Antibody replacements at the surface of the phage protein Eaf

The target is the Eaf protein of a Salmonella phage. Its binding site spans helices, strands and loops, mixing acidic side chains with hydrophobic patches.

Target sequence: MSNIDKLNDHELVDLKRDIERELKRRAEGPKITTYYVVSCITDAQHFTDMDCALRCLKRVTEDLMEWVAESPENRDYVNRCTGIVGAKLQVEEMNLDHFNMCVAEKYFDDICYPPETAQ

Starting antibody Fv: VH: QVQLQQSGPRLVRPSQTLSLTCAISGDSITKGGSSWSWIRQSPSRGLEWLGRTYLGPSQSNDYAVSVKSRITVNPDTSRNQFTLQLNSVTPEDTALYYCARGRRGYSLFSYYFDYWGQGTLVTVSS VL: QSALTQPASVSGSPGQSITISCTGTSSDVGFGKAVSWYQQHPDKAPKVLLYEVSKRPSGVSSRFSGSKSGNTASLTISGLQAEDQADYHCSSRTIDGLWVFGGGTKLTVL

Structure prediction before any mutation:
Amino acid sequence: MSNIDKLNDHELVDLKRDIERELKRRAEGPKITTYYVVSCITDAQHFTDMDCALRCLKRVTEDLMEWVAESPENRDYVNRCTGIVGAKLQVEEMNLDHFNMCVAEKYFDDICYPPETAQ
Amino acid sequence: QVQLQQSGPRLVRPSQTLSLTCAISGDSITKGGSSWSWIRQSPSRGLEWLGRTYLGPSQSNDYAVSVKSRITVNPDTSRNQFTLQLNSVTPEDTALYYCARGRRGYSLFSYYFDYWGQGTLVTVSS
Amino acid sequence: QSALTQPASVSGSPGQSITISCTGTSSDVGFGKAVSWYQQHPDKAPKVLLYEVSKRPSGVSSRFSGSKSGNTASLTISGLQAEDQADYHCSSRTIDGLWVFGGGTKLTVL
Repeated sequence: MSNIDKLNDHELVDLKRDIERELKRRAEGPKITTYYVVSCITDAQHFTDMDCALRCLKRVTEDLMEWVAESPENRDYVNRCTGIVGAKLQVEEMNLDHFNMCVAEKYFDDICYPPETAQ
Repeated sequence: QVQLQQSGPRLVRPSQTLSLTCAISGDSITKGGSSWSWIRQSPSRGLEWLGRTYLGPSQSNDYAVSVKSRITVNPDTSRNQFTLQLNSVTPEDTALYYCARGRRGYSLFSYYFDYWGQGTLVTVSS
Repeated sequence: QSALTQPASVSGSPGQSITISCTGTSSDVGFGKAVSWYQQHPDKAPKVLLYEVSKRPSGVSSRFSGSKSGNTASLTISGLQAEDQADYHCSSRTIDGLWVFGGGTKLTVL
């Protein structure tokens, strides 16, 4: 049996985190998978495919750049704001059974916009 | 064909909860790139967006500031429908209520309401 | 405070072109390309005419066109017909992820 009395506070916090992680793993099933989230300001889009997520990130960033370039007023708006302007890509984890259900029910955005093509 | 069919009571007393249901056919409430909104219309305020639900892998709800403290929009994936619940109503909540599908466009923040329910006139009166 | 401004009414004769304006701010109409326009006949639900400022859904006549300059969007109806007599609403998403509508414009075909 672990001698919990001998652990310092940092070790207790780490142990608690490890226990919570294991209990969550058991409740969620045996397998984990990943998916991609592109978020910008208050919007988010969810993808199973990294290439589609990267194309989305590029597009939303280009739209922000266009908007900032449209007028001095838009640039001034950005300069006054914190946390409003920006786009990011995050990798998230999901239980594999839940992921498969989300795929089957079409929860993911997964619209892979092609890049603009030359003529 | 996507169709949105509304149901719910047309008379609600002040301080009670207004509850409306929107049933979806021809589409799935979970389909990516779509969100599901409630919008109301009155002569004094015109069209007013109230709130929405979006069912990506994690649900996201957004509500208009004017009603945020009183509103809930709930999806029901098993019945392919979503509901409006507006608490503590007053006569100022008298309006024609619509549900609508919001479809994501290609540009940043682009959404538009491409299918609307038939409308439910709700009167808040004692 | 952030309602979009539209003229209360406009009128035109058959065959003419008319334009309806929609003025907002840099945080709604001026932000991105999230402007849409809706036509509403009496006792009917609104129907989308344009999205992303100027794009037409399938089944919407090419007589409807849209543009935006700064914080003002415009809907133009060319070749005006009697059936165009309706209310017209503009809408924009805001940078906060919400939606706002204009007050609506009643179009009368003379």

All structures and effects on binding described here come from computer prediction, not laboratory measurement. Binder residues carry H: (heavy chain) or L: (light chain), and target residues have no prefix. Numbering runs sequentially along each chain. Each variant is compared with the current lead, initially the starting design.

1. Problem: H:Tyr54 hydrogen-bonds to His46 and Asp109, and L:Phe31 rests against Ile41 and Trp67. With H:p.Tyr54His and L:p.Phe31Trp, is the predicted complex more or less stable? Solution: About equally stable, so the lead stays. The larger tryptophan also reaches Leu64, while histidine loses both hydrogen bonds. Gain and loss may cancel.

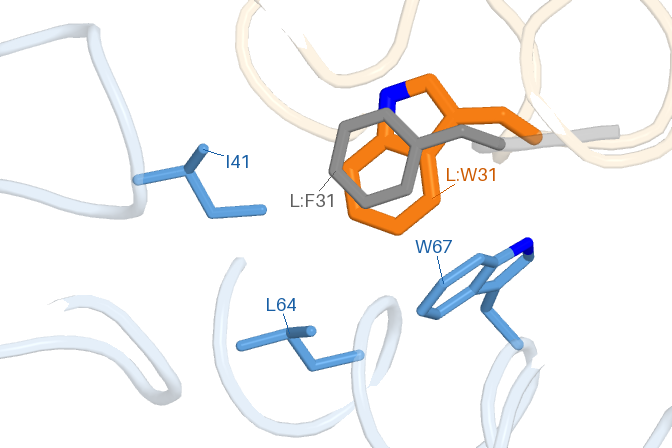
L:p.Phe31Trp is shown with the old side chain gray, the new one orange, and target residues Ile41, Leu64 and Trp67 blue. In every panel, a dashed line is a polar contact in that particular model; some don't hold up in repeat predictions, and the text doesn't count them.

2. Problem: H:Ser107 grazes Arg59 and Asp63, and L:Asp96 grazes Thr42. Tighter or looser predicted binding after H:p.Ser107Arg and L:p.Asp96Phe? Solution: Neither, really, and the lead stays. Arginine forms salt bridges with Asp63 and Glu66, but repulsion from nearby Arg59 may offset them. The phenylalanine makes little contact.

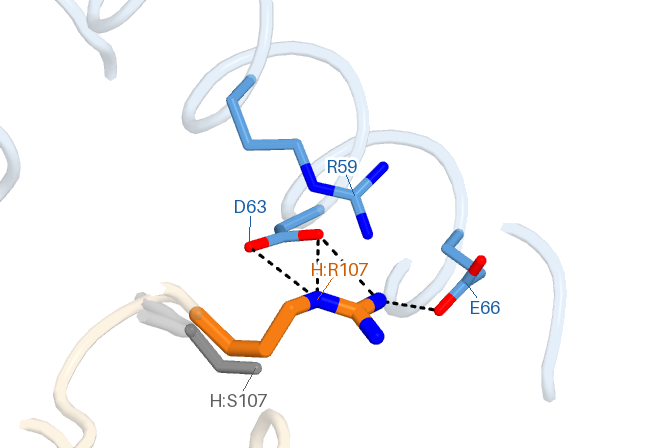
H:p.Ser107Arg is shown with Arg59, Asp63 and Glu66.

3. Problem: H:Pro57 nestles among Tyr35, His46, Met94 and Phe108, H:Arg104 and L:Arg93 pair with Asp43, and L:Phe31 meets Ile41 and Trp67. Are H:p.Pro57Ser, H:p.Arg104Asn, L:p.Phe31Trp and L:p.Arg93Glu a good or bad idea for binding? Solution: A bad idea; predicted binding drops sharply, and the variant is discarded. Its placement is too uncertain to read contacts from. Plausibly, serine suits the largely hydrophobic patch poorly, and removing two positive charges while adding a negative one disfavors Asp43.

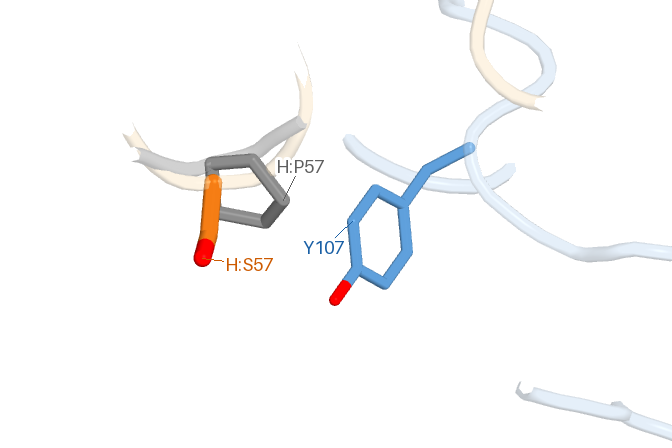
H:p.Pro57Ser is shown with Tyr107, the old binder laid onto the new pose.

4. Problem: H:Leu55 leans on Tyr107, and H:Tyr106 on Tyr113. Do H:p.Leu55Pro and H:p.Tyr106Thr make the modelled complex more or less stable? Solution: About equally stable, so neither is kept. Proline only brushes Tyr107, and threonine trades ring packing for a backbone hydrogen bond to Arg59. Neither original contact appears essential.

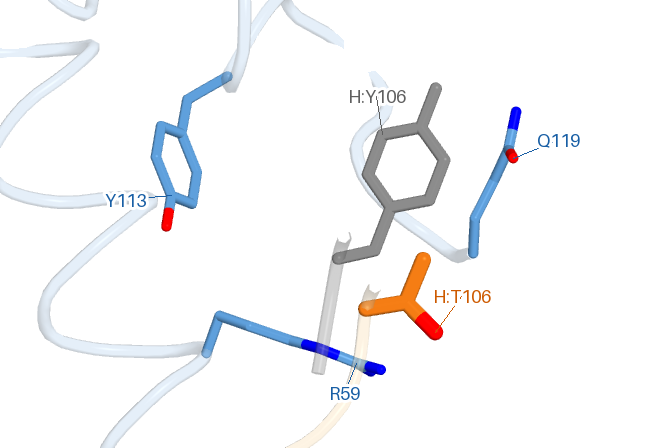
H:p.Tyr106Thr is shown with Arg59, Tyr113 and Gln119.

5. Problem: H:Lys31 skims Lys106, the H:Gly33 backbone hydrogen-bonds to Asp109, and L:Phe31 contacts Ile41 and Trp67. Tighter or looser predicted binding after H:p.Lys31Tyr, H:p.Gly33Lys and L:p.Phe31Trp? Solution: Looser, so the lead stands. Tyrosine lies against Lys106, lysine against Ile111, and tryptophan against Asp63, Leu64 and Trp67. The backbone bond to Asp109 and the H:Arg104 salt bridge to Asp43 disappear, but variant 1 tolerates both losses, so the cause is unclear.

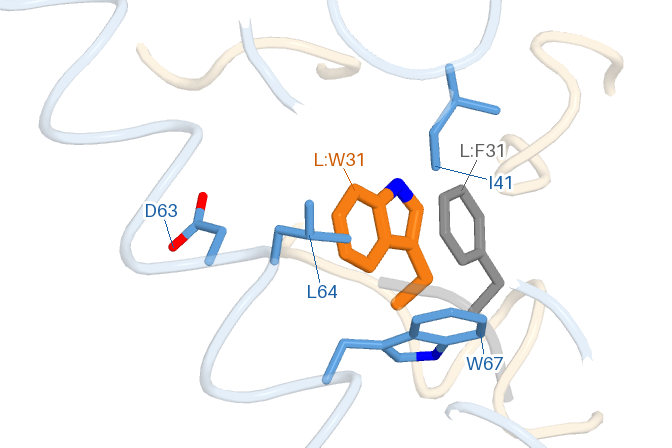
L:p.Phe31Trp is shown with Ile41, Asp63, Leu64 and Trp67.

6. Problem: H:Tyr106 rests on Tyr113, and L:Asp96 hardly reaches Thr42. H:p.Tyr106Thr with L:p.Asp96Ser: good or bad idea? Solution: Neither; predicted binding holds steady, and the lead is unchanged. Threonine again bonds to Arg59 through its backbone and also meets Glu116, perhaps making up for the lost ring. Serine remains peripheral.

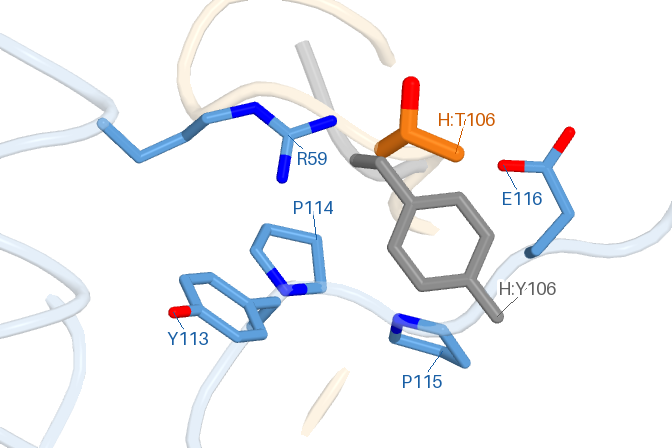
H:p.Tyr106Thr is shown with Arg59, Tyr113 and Glu116.

7. Problem: H:Lys31 skims Lys106, H:Ser35 has no steady partner, H:Ser107 grazes Arg59 and Asp63, and L:Phe31 contacts Ile41 and Trp67. With H:p.Lys31Tyr, H:p.Ser35Arg, H:p.Ser107Arg and L:p.Phe31Trp, is the predicted complex more or less stable? Solution: More stable, and all four enter the current lead. H:Arg35 forms a salt bridge with Asp43 and a hydrogen bond to the Ala44 backbone. H:Tyr31 hydrogen-bonds to Asp110, H:Arg107 pairs with Asp63 and Glu66, and L:Trp31 keeps the old ring's partners. Only H:Arg35 is previously untried, and its charge suits this acidic spot, but its effect is not isolated.

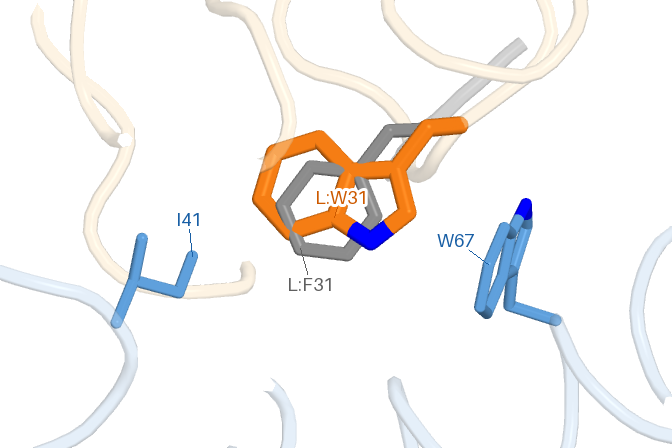
L:p.Phe31Trp is shown with Ile41 and Trp67.

8. Problem: H:Arg104 now meets Gln45 and pairs with Asp109, while H:Phe109 covers Ser39, Cys40, Asp43 and Ala44. L:Ser26 hydrogen-bonds to Glu73, and L:Lys55 touches Gln119. Tighter or looser predicted binding after H:p.Arg104Tyr, H:p.Phe109Thr, L:p.Ser26Arg and L:p.Lys55Asn? Solution: Neither, really, so none is kept. Tyrosine hydrogen-bonds to Asp43, threonine meets Ile41, arginine spreads over Trp67, Glu73 and Asn74, and asparagine has no lasting contact. The new interactions may balance those lost.

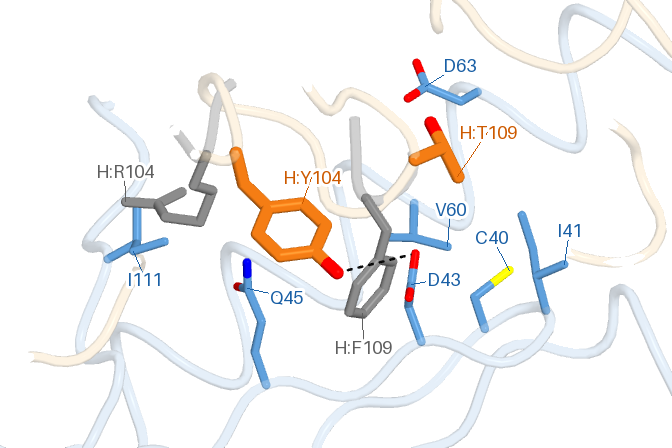
H:p.Phe109Thr and H:p.Arg104Tyr are shown with target residues including Cys40, Ile41, Asp43 and Gln45.

9. Problem: H:Arg107 pairs with Asp63 and Glu66, and L:Trp31 lies against Ile41 and Trp67. Are the reversions H:p.Arg107Ser and L:p.Trp31Phe a good or bad idea? Solution: Neither; computed binding holds steady, and the lead stays. Serine hydrogen-bonds to Asp63, and phenylalanine contacts Leu64 and Trp67. This suggests that variant 7 owes more to H:Arg35, H:Tyr31 or both.

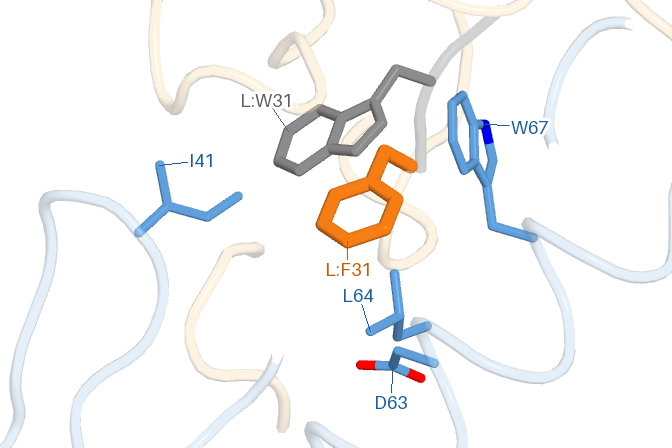
L:p.Trp31Phe is shown with Ile41, Asp63, Leu64 and Trp67.

10. Problem: H:Arg35 holds Asp43 and Ala44, H:Leu55 brushes Tyr107, L:Trp31 meets Ile41 and Trp67, and L:Trp99 has no steady target partner. Do H:p.Arg35Ser, H:p.Leu55Pro, L:p.Trp31Phe and L:p.Trp99Ser make the modelled complex more or less stable? Solution: Less stable, so they are dropped. H:Ser35 loses both partners, while the other three positions keep their contact patterns. The binder shifts, and H:Tyr54 leaves His46. Shortening H:Arg35 may contribute, though removing the bulky L:Trp99 could also unsettle the antibody's own loops.

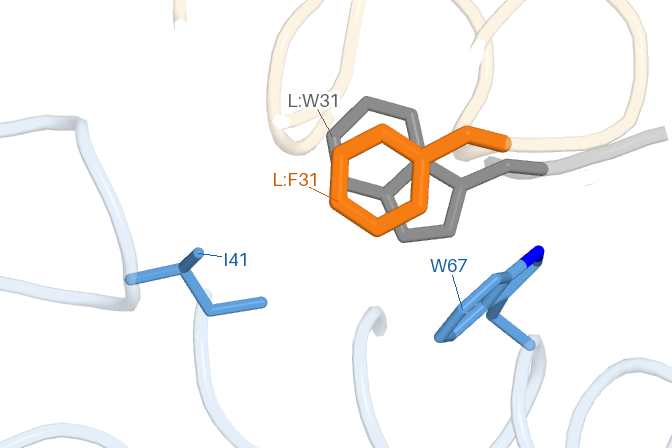
L:p.Trp31Phe is shown with Ile41 and Trp67.

11. Problem: H:Arg35 holds Asp43 and Ala44, and L:Ser26 hydrogen-bonds to Glu73. Tighter or looser predicted binding after H:p.Arg35Met and L:p.Ser26Met? Solution: Neither, really, and the lead remains. The pose moves, with H:Met35 just grazing Asp43 and L:Met26 lying against Glu73 and Tyr77. The salt bridge thus seems dispensable here, perhaps because a long side chain is enough, or because the new packing and restored hydrogen bonds to Asp109 compensate.

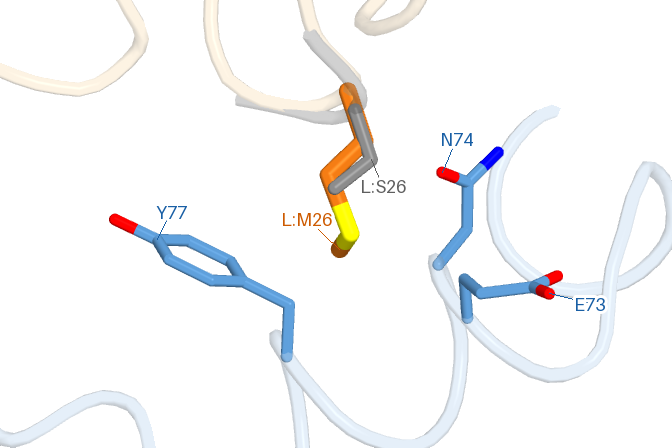
L:p.Ser26Met is shown with Glu73, Asn74 and Tyr77.

12. Problem: L:Trp31 rests on Ile41 and Trp67. Fainter contacts link H:Leu55 to Tyr107, L:Gly32 to Trp67, and L:Gly97 to Ile41 and Thr42. H:p.Leu55Gly, L:p.Trp31Arg, L:p.Gly32Leu and L:p.Gly97Thr: good or bad idea? Solution: A bad idea; predicted binding drops, and the lead stands. The binder shifts, and although threonine settles against Thr42, arginine scarcely reaches Trp67, leucine finds no steady partner, and glycine only skims His46. A charge probably suits the hydrophobic Trp67 patch poorly, though adding and removing glycines may also reshape the loops.

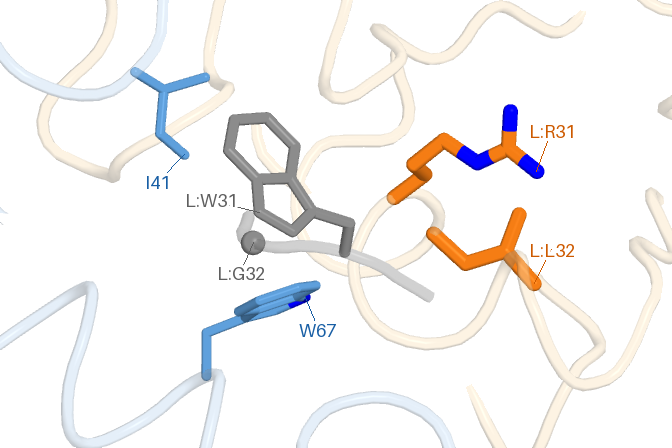
L:p.Trp31Arg and L:p.Gly32Leu are shown with Ile41 and Trp67.

13. Problem: H:Gly33 grazes Asp109, H:Ser34 has no steady target contact, and L:Ile95 leans on Tyr77. With H:p.Gly33Lys, H:p.Ser34Arg and L:p.Ile95Val, is the predicted complex more or less stable? Solution: More stable, and all three join the current lead. Lysine lies along Asp109 and Ile111, valine meets Trp67 and Tyr77, and arginine has no steady partner. L:Trp31 leaves Ile41 and gains Val60. Better packing or extra positive charge near an acidic target may help. H:Lys33 also appears in the poorer variant 5, so any benefit from it may depend on its neighbors.

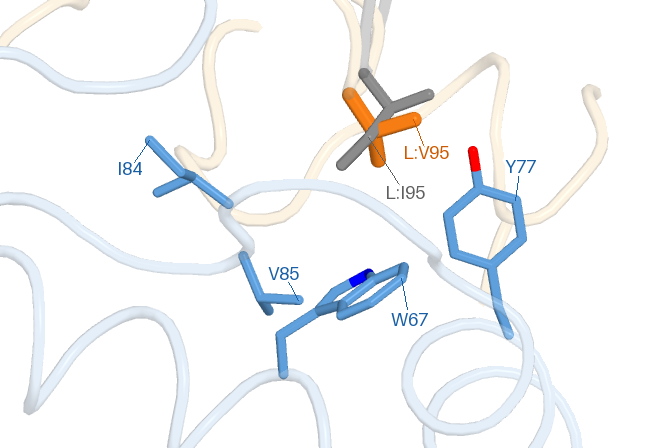
L:p.Ile95Val is shown with Trp67, Tyr77, Ile84 and Val85.

14. Problem: L:Gly30 brushes Trp67, while L:Trp31 now spans Cys40, Val60, Asp63, Leu64 and Trp67. Tighter or looser predicted binding after L:p.Gly30Leu and L:p.Trp31Ile? Solution: Neither, really, so the lead stays. Leucine remains marginal, and isoleucine keeps only Trp67. Hydrophobic contact with that ring may matter more than broad coverage.

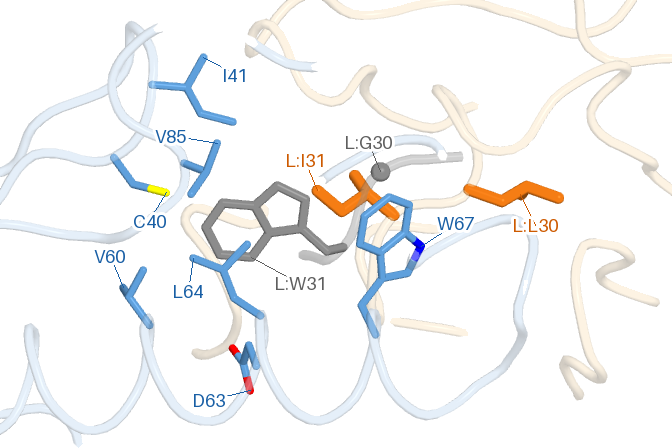
L:p.Trp31Ile and L:p.Gly30Leu are shown with target residues including Cys40, Val60, Leu64 and Trp67.

15. Problem: H:Leu108 sits against Gln45, Cys56 and Val60, and L:Asp96 skims Ile41 and Thr42. H:p.Leu108Ala with L:p.Asp96Phe: good or bad idea? Solution: A good idea; predicted affinity rises, and both are kept. Alanine meets Arg59 and Tyr113, the L:Phe96 backbone hydrogen-bonds to Thr42, and H:Phe109 gains Val38. The smaller alanine may give that neighboring ring room to settle. L:Phe96 comes with no gain in variant 2, but neither replacement is tested alone.

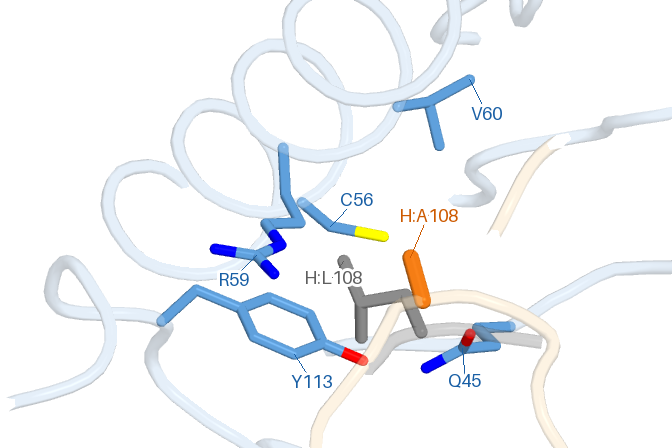
H:p.Leu108Ala is shown with Gln45, Cys56, Arg59, Val60 and Tyr113.

Variant 15 is the best design overall, combining the replacements of variants 7, 13 and 15. It is predicted to bind far better than the start, with a confidently modelled interface.

Final design: VH: QVQLQQSGPRLVRPSQTLSLTCAISGDSITYGKRRWSWIRQSPSRGLEWLGRTYLGPSQSNDYAVSVKSRITVNPDTSRNQFTLQLNSVTPEDTALYYCARGRRGYRAFSYYFDYWGQGTLVTVSS VL: QSALTQPASVSGSPGQSITISCTGTSSDVGWGKAVSWYQQHPDKAPKVLLYEVSKRPSGVSSRFSGSKSGNTASLTISGLQAEDQADYHCSSRTVFGLWVFGGGTKLTVL

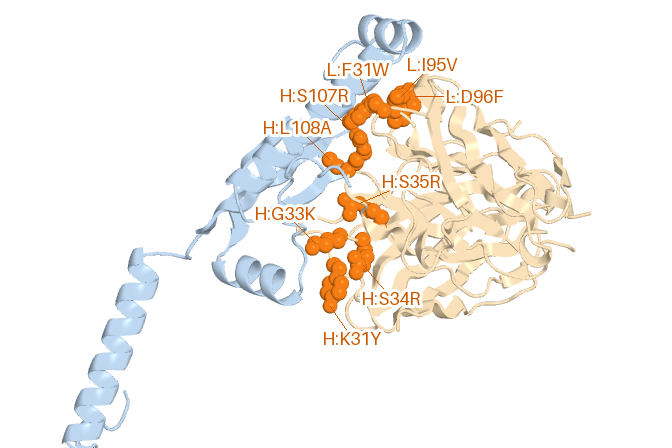
The final complex shows the target in pale blue and the binder in pale orange, with side chains that differ from the start as orange spheres.

The predictions favor a binder that brings positive side chains to Eaf's acids. H:Arg35, H:Arg52 and L:Arg93 surround Asp43, H:Arg107 pairs with Asp63 and Glu66, L:Lys33 with Glu66, and H:Arg104 with Asp109. Several of these salt bridges can be traded for other contacts without a predicted cost.

They also favor hydrophobic packing: tryptophan, phenylalanine or isoleucine at L:31 against Trp67, valine at L:95 beside Trp67 and Tyr77, and H:Pro57 in the patch around Tyr35 and Phe108. In the best design, a small residue at H:108 sits next to H:Phe109, whose ring reaches Val38, Cys40 and Val60, while H:Tyr31 lies against Lys106.

The predictions argue against glutamate at L:93 near Asp43, serine at H:57, arginine at L:31, and shrinking both H:35 and L:99 to serine. Each warning comes from a variant with several replacements, so it applies most firmly to the combination tried.